# Tuning a minibinder against a Tenacibaculum carboxypeptidase family protein

The target is a carboxypeptidase family protein from Tenacibaculum, possibly just one domain of it.

Target sequence: MYSISGYAKIIVADDTLPSKDLILELKPGYHIIETDSLGFFEFKDLKKGIYILKYIYDGSKNNEFNINIENKSVKNFSIIYNSNCQFNRKKALEDIKNNNIRLIVISGIALYYHNDDKVDEKKFNFKYHFLGCIIEDFECMKQYNQTIFNFFDKKYGDKWRNDIREDVYFLNGSKYGE

Starting minibinder, 78 residues: MEKIRYFIKSRKFGKGKRLLTIYLEVDDEEIAKKVLKEGLEKAKKEMGFKREITDELVDEILEIVLKRNGVAKIVIPN

The two are predicted to dock like this:
Amino acid sequence: MYSISGYAKIIVADDTLPSKDLILELKPGYHIIETDSLGFFEFKDLKKGIYILKYIYDGSKNNEFNINIENKSVKNFSIIYNSNCQFNRKKALEDIKNNNIRLIVISGIALYYHNDDKVDEKKFNFKYHFLGCIIEDFECMKQYNQTIFNFFDKKYGDKWRNDIREDVYFLNGSKYGE
Amino acid sequence: MEKIRYFIKSRKFGKGKRLLTIYLEVDDEEIAKKVLKEGLEKAKKEMGFKREITDELVDEILEIVLKRNGVAKIVIPN
């Protein structure tokens, strides 16, 4: 019995980062896994033969690979793909320059608009950007918001976080899945 | 089960929310809905989230998953 293992990486604003929690599918058979926090993956207990490895990422092209197991396990297989997310560090810097600052909010499947949203937006001159319930690129959205956080820290000091929605993504530095 | 592949996982997401990771092989929408509902009930039972798995919730999630070629990461209230 053989295995296929390797690492997945995602490119976000020219940064190459581990692609963690990436869904991978291997055919033939019923093999569906997620990559770990380092982007590592391993499909175990494979017979020799030809496999199709597919990574599941919305909008990806050429996301399938043919892998042949002949007489040994396949190790260090590399998956590298580009983020489709537009709200990255570079976009945040552009939005600061153009006075079009956003803060990404992940509120869930039922969006909750608050009356205080407009007050917050006027007070700090930004707009909430609601993604609703769909999450694509955690590292990308983290980059965007952290860039804005650093800008607000310099502009408003250390207490502005108390005056905005708590569901602004990564506001208190927490990773998802508390 | 009609032999469609699926992956459904739930984990905590911030305060009072769950992150659902969903992949469905989408060949037949009626079958995909049944598999999604069963998978969500299994995830709820095994992973401890509190939300009732209503037909309305399943329909909303299925619509998102279908629009995204069978894959979505969705935040829901716990």
């Amino acid at each position: 019995m053989y295995s296929i293992s390797g690492y997945a990486k995602i490119i976000v604003a020219d940064d190459t980062l581990p692609s963690k929690d990436l869904i991978l599918e291997l055919k033939p058979g019923y093999h569906i896994i997620e990559t770990d926090s380092l982007g590592f993956f391993e499909f175990k207990d494979l017979k020799k033969g030809i496999y199709i490895l597919k990574y599941i990422y919305d909008g990806s092209k050429n996301n399938e690979f043919n892998i042949n197991i002949e007489n040994k396990s396949v190790k260090n297989f590399s998956i590298i793909y580009n983020s489709n997310c537009q709200f990255n560090r570079k976009k945040a810097l552009e939005d600061i320059k153009n006075n079009n600052i956003r803060l990404i909010v992940i509120s869930g499947i039922a969006l909750y608009y608050h009356n205080d949203d407009k007050v917050d937006e006027k007070k700090f001159n930004f707009k909430y950007h609601f993604l609703g319930c769909i999450i694509e690129d955690f590292e990308c959205m983290k980059q965007y918001n952290q860039t804005i956080f650093n800008f607000f820290d310099k502009k408003y000091g250390d207490k502005w976080r108390n005056d905005i929605r708590e569901d602004v993504y990564f506001l208190n530095g927490s990773k998802y899945g508390e | 089960m009609e032999k469609i592949r699926y992956f459904i996982k739930s984990r905590k997401f911030g305060k009072g929310k769950r992150l659902l990771t969903i992949y469905l092989e989408v060949d037949d929408e009626e079958i995909a809905k049944k598999v999604l509902k069963e998978g969500l009930e299994k995830a709820k039972k095994e992973m401890g989230f509190k939300r009732e798995i209503t037909d309305e919730l399943v329909d909303e999630i299925l619509e998102i998953v279908l629009k995204r070629n069978g894959v979505a990461k969705i935040v829901i209230p716990n």

The site spans target strands bearing I23, I32 and E34, loops around I109 and I135, and helical residues F138 and Y176. The binder meets it mainly with three strands and its second helix.

Every structure and binding effect here is computed, not measured. Each trial mutates the incumbent, the best binder so far, and is compared with it.

## Trial 1: K9L + R68Q + V71K

If these mutations are engineered into the binder, the target is predicted to find it a looser partner. First-strand K9 loses its salt bridge to target E34, and loop residue R68 loses those to target D58 and E136. Position 71 still rests on target I56. Lost charge pairing may contribute, and the starting design stays.

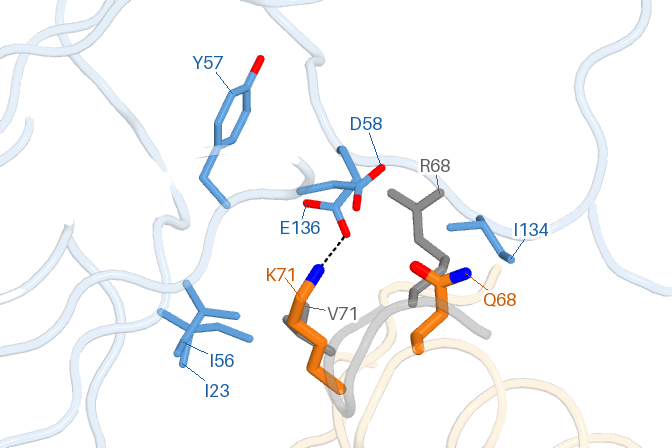
V71K and R68Q near target I56, D58 and E136, with old side chains gray, new ones orange and target residues blue. The close-ups each come from a single predicted structure, whose polar contacts are dashed; only those that persist from model to model count as bonds in the text.

## Trial 2: R5Q + K73W + V75Y

The predicted effect of this trio is weaker binding. First-strand Q5 drops arginine's hydrogen bond to the target G29 backbone. On the third strand, the new aromatics lose backbone bonds to target I135, I109 and C133, suggesting that this much bulk disturbs the pairing.

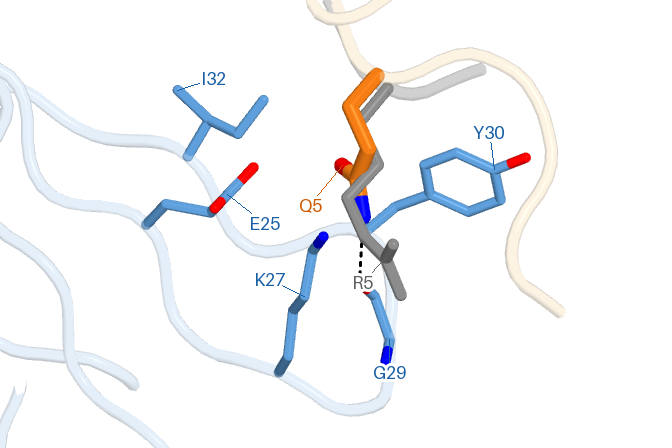
R5Q beside target E25, K27, G29, Y30 and I32.

## Trial 3: F7L + K12R + F13N

This variant shows sharply reduced binding in the prediction. On the first strand, F7 had covered target I32 and E34, K12 had bonded to the target G177 backbone, and F13 had nestled among target I106, F138, Y169 and Y176. No reliable complex emerges, so removing the aromatic rings is only a suspected cause.

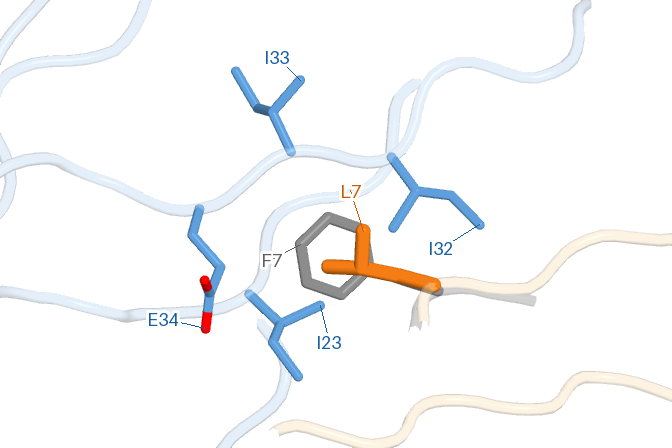
F7L near target I23, I32, I33 and E34.

## Trial 4: R11K + F13Q + V75A

With these mutations, the modelled association seems to deteriorate. The incumbent's R11 pairs with target D21 and E34, while its F13 and V75 both touch target I106. The variant cannot be placed with confidence, though F13 has again been exchanged for something polar.

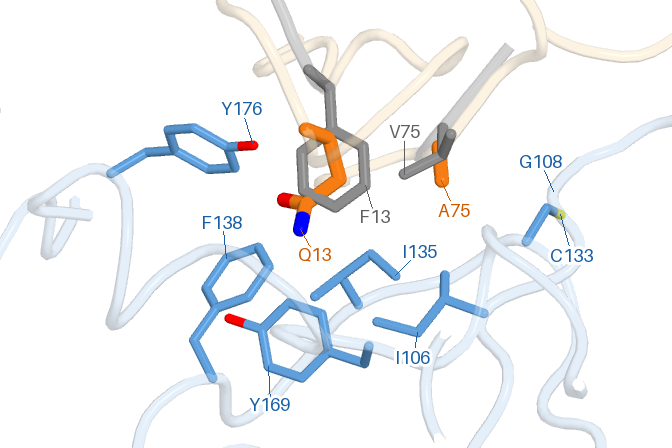
V75A and F13Q among target I106, I135, F138 and Y176.

## Trial 5: K17L + K73P + V75P

For predicted binding, this combination is harmful. Second-strand L17 cannot reproduce lysine's salt bridge to target D167 or its hydrogen bond to the target I106 backbone. The prolines keep some strand pairing but lose bonds to target D21 and C133. Proline's missing backbone NH may be part of the cost.

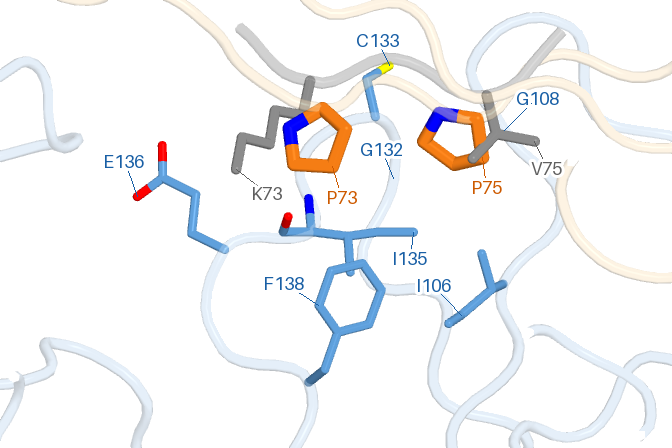
V75P and K73P near target I106, C133, I135 and F138.

## Trial 6: I4Y + K17Q + E25M

The computed outcome is no real change in binding. Loop residue Y4 settles against target Y30, and Q17 hydrogen-bonds to the backbone of target I106 and S107 in place of lysine's charge pair. Binder M25 sheds both an attraction to target K27 and a repulsion from target E25. These trades may cancel, and the incumbent stays.

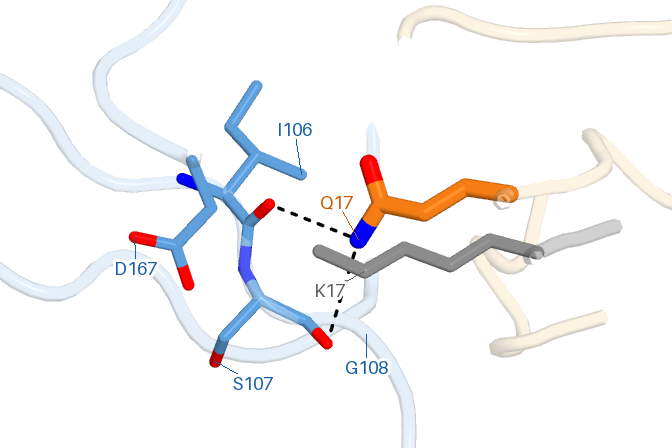
K17Q beside target I106, S107 and D167.

## Trial 7: T21P + K73D + V75P

Given these mutations, the binder is expected to be a much looser partner. Second-strand T21 had leaned on target I23, while K73 and V75 had paired with the target backbone. There is no dependable pose to inspect, but prolines in strands and an aspartate near acidic target D21 are plausible liabilities.

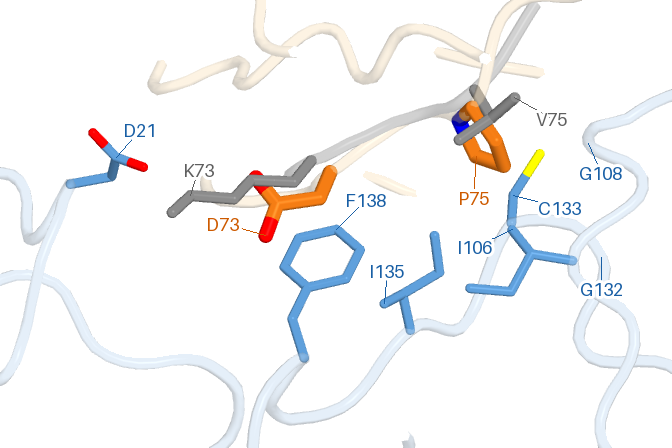
V75P and K73D near target D21, C133 and I135.

## Trial 8: K15F

The expected effect of K15F is that binding gets stronger. The loop lysine only grazed target E178, whereas phenylalanine lies against target E166 and D167. A broad ring can cover even acidic residues along their carbon atoms, and this added surface probably explains the gain. K15F joins the incumbent.

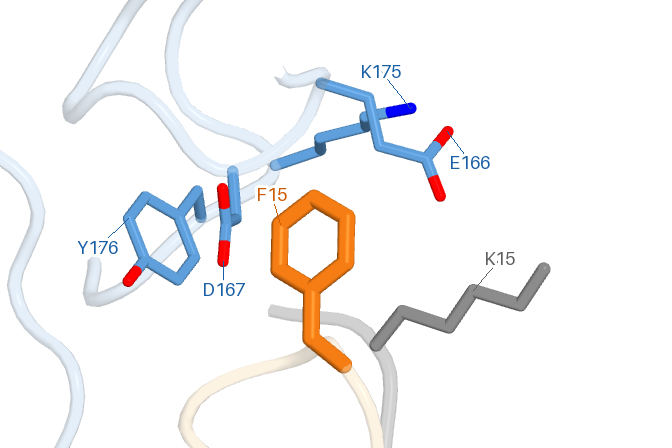
K15F beside target E166, D167, K175 and Y176.

## Trial 9: F13N + L19V + K73A

This variant shows greatly reduced binding in the model. N13 gives up the ring's packing against target I106, F138 and Y176, second-strand V19 no longer reaches target F138, and A73 loses its bonds to target D21 and I135. The binder shifts position, perhaps because several anchors shrink together.

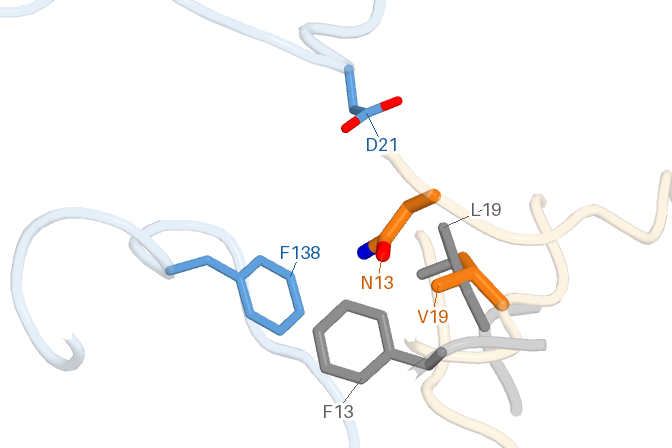
F13N and L19V near target D21 and F138, with the old binder laid onto the new pose.

## Trial 10: K9Q + K17N + E60N

With this set, the predicted association seems to hold. Q9 loses the salt bridge to target E34, N17 loses the bonds to target I106 and S107, and helical N60 leaves target I109. Binder F15 picks up target K175. The lost contacts look dispensable in this combination, but the incumbent stays.

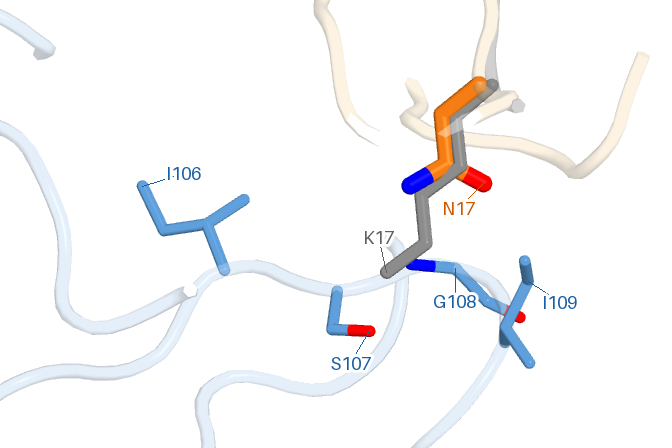
K17N near target I106, S107 and I109.

## Trial 11: F13E + L57I + R68Q

For computed binding, these mutations are very harmful. Glutamate puts a charge where F13 met hydrophobic target residues, and glutamine removes the charge R68 offered target D58 and E136. Helical L57 had scarcely reached target I109. No trustworthy pose results, but a polar position 13 once more accompanies a loss.

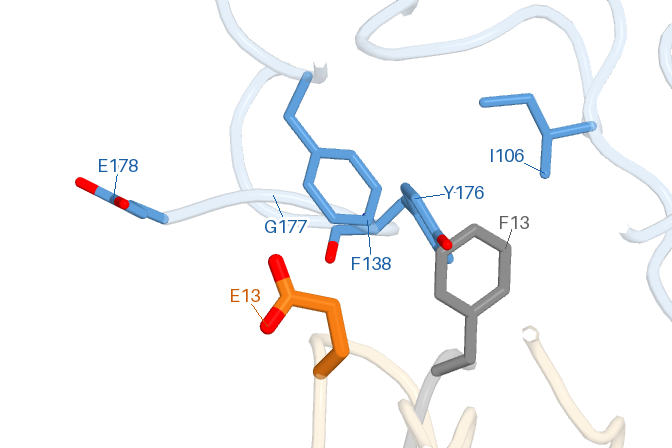
F13E among target I106, F138 and Y176.

## Trial 12: K9Y

The predicted outcome of K9Y is a loss of binding. Tyrosine hardly reaches target E34, lysine's former salt-bridge partner, and binder F7 slips off target I23. Since the K9Q variant held up, the missing charge is unlikely to be the whole explanation. Tyrosine and leucine may simply suit this polar spot less well.

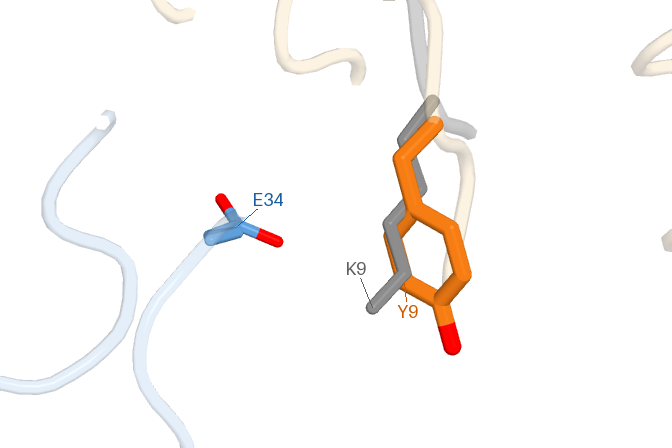
K9Y beside target E34.

## Trial 13: G14P + R68H + V75A

With these built in, the target is predicted to find the binder a tighter partner. Where first-strand glycine made no lasting contact, P14 packs against target K175 and Y176. H68 trades arginine's salt bridges for a hydrogen bond to target D58. A75 loses valine's packing and its bond to target C133 but keeps the backbone bond to target I109. Proline may add surface and rigidity, though no mutation is isolated. All three carry forward.

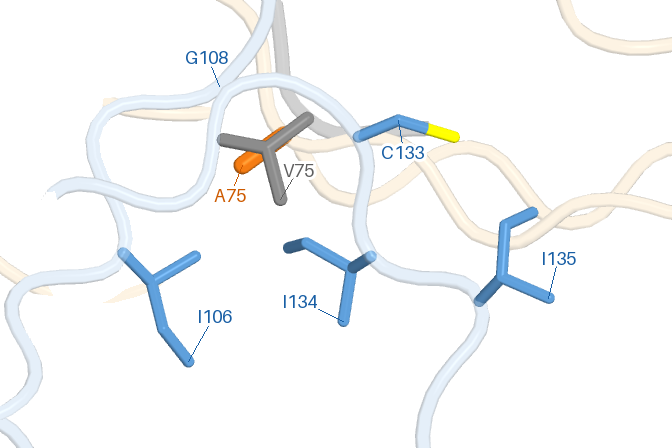
V75A near target I106, G108, C133 and I135.

## Trial 14: A75I

The modelled effect of A75I is that binding gets neither stronger nor weaker. Isoleucine adds packing against target I106, G108 and I134 and retains the backbone bond to target I109. Extra bulk apparently buys little here, so alanine stays.

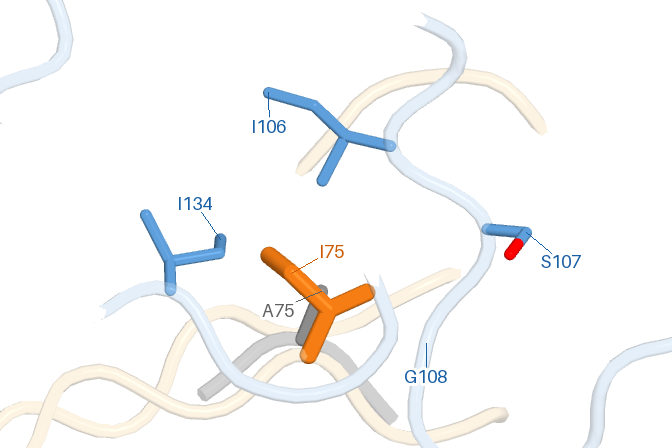
A75I among target I106, G108 and I134.

## Trial 15: K3S

The K3S variant shows essentially unchanged binding in the prediction. Neither side chain on this N-terminal loop holds a contact with the target, which probably explains the indifference. The incumbent keeps lysine.

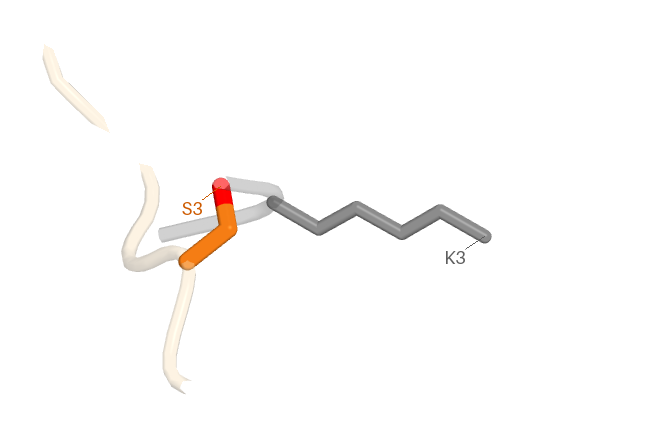
K3S, with no target residue close enough to draw.

## Trial 16: L19N + T21I + Y23A

With these second-strand mutations, the modelled association seems to deteriorate badly. L19 had touched target F138, and T21 target I23. Binder Y23 had spread over target I23, I32 and I56 while hydrogen-bonding to target E25. Stripping this hydrophobic face may be the cause, but no credible pose is available to check.

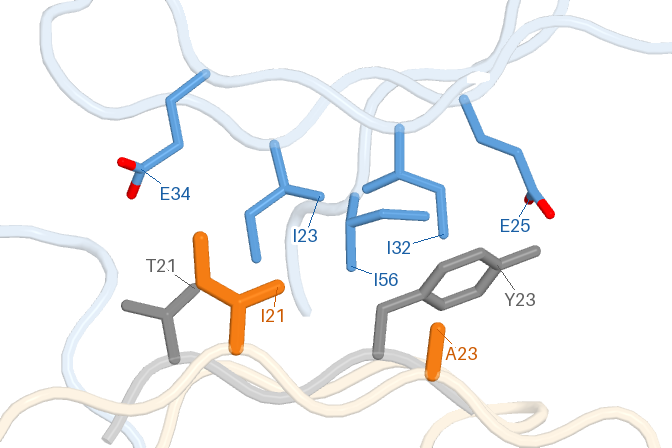
Y23A and T21I near target I23, E25, I32 and I56.

## Trial 17: I61T

For predicted binding, I61T is inconsequential. The second-helix isoleucine only brushed target I109, and threonine makes no lasting contact. There was seemingly little to lose, and the incumbent stays.

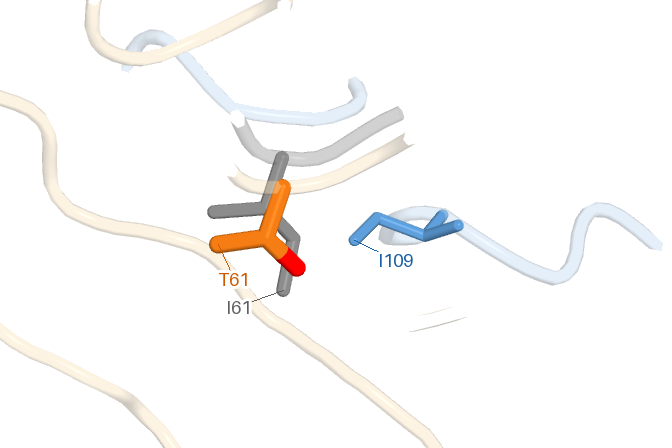
I61T near target I109.

## Trial 18: Y6L + I8V + T21S

The computed outcome is a gain in binding. On the first strand, L6 preserves the backbone bond to target Y30, and position 8 stays clear of the target. S21 swaps packing on target I23 for a hydrogen bond to target E34, while binder K17 regains its bonds to target I106 and S107. The contacts do not settle which mutation helps, and all three are kept.

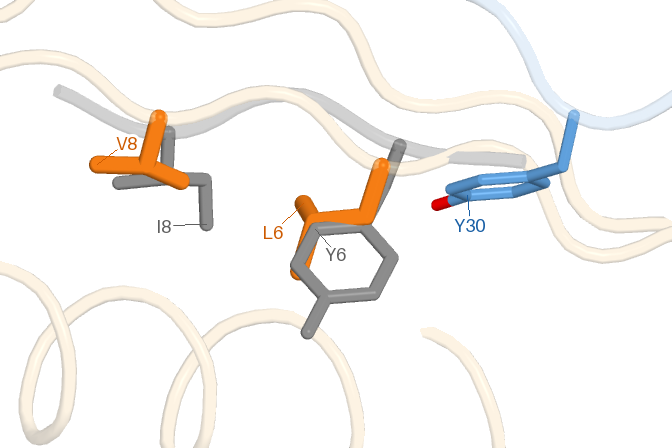
Y6L and I8V, shown with target Y30.

## The resulting binder

The overall best design comes from trial 18 and carries Y6L + I8V + G14P + K15F + T21S + R68H + V75A. It is predicted to bind far better than the start, with a confidently modelled interface.

Final sequence: MEKIRLFVKSRKFPFGKRLLSIYLEVDDEEIAKKVLKEGLEKAKKEMGFKREITDELVDEILEIVLKHNGVAKIAIPN

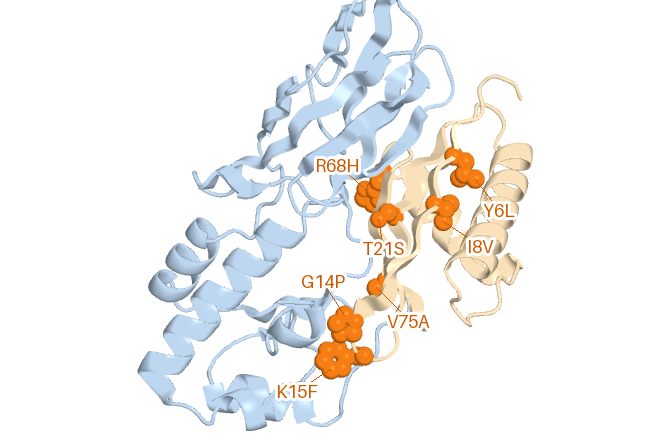
The whole final complex, with the target pale blue, the binder pale orange and side chains that differ from the start as orange spheres.

## What this target wants

The predictions favor hydrophobic cover on two patches. Binder F7 and Y23 lay rings over target I23 and I32, while binder F13 and L19 cover target I106, Y176 and F138. Beside them, binder P14 and F15 extend the interface across target K175, E166 and D167, and F15 is the only gain shown in isolation.

Around target D21 and E34, the models favor positive or hydrogen-bonding side chains: binder K9, R11, S21 and K73. The binder's third strand seems to need backbone pairing with the target loops, with either alanine or isoleucine acceptable at 75. Binder positions 3 and 61 look tolerant.

The predictions argue against tyrosine at binder position 9, polar residues at 13, replacing K73, proline or tyrosine at 75, and trimming L19 and Y23. Only the first was tested alone, so the others remain inferences from combined mutations.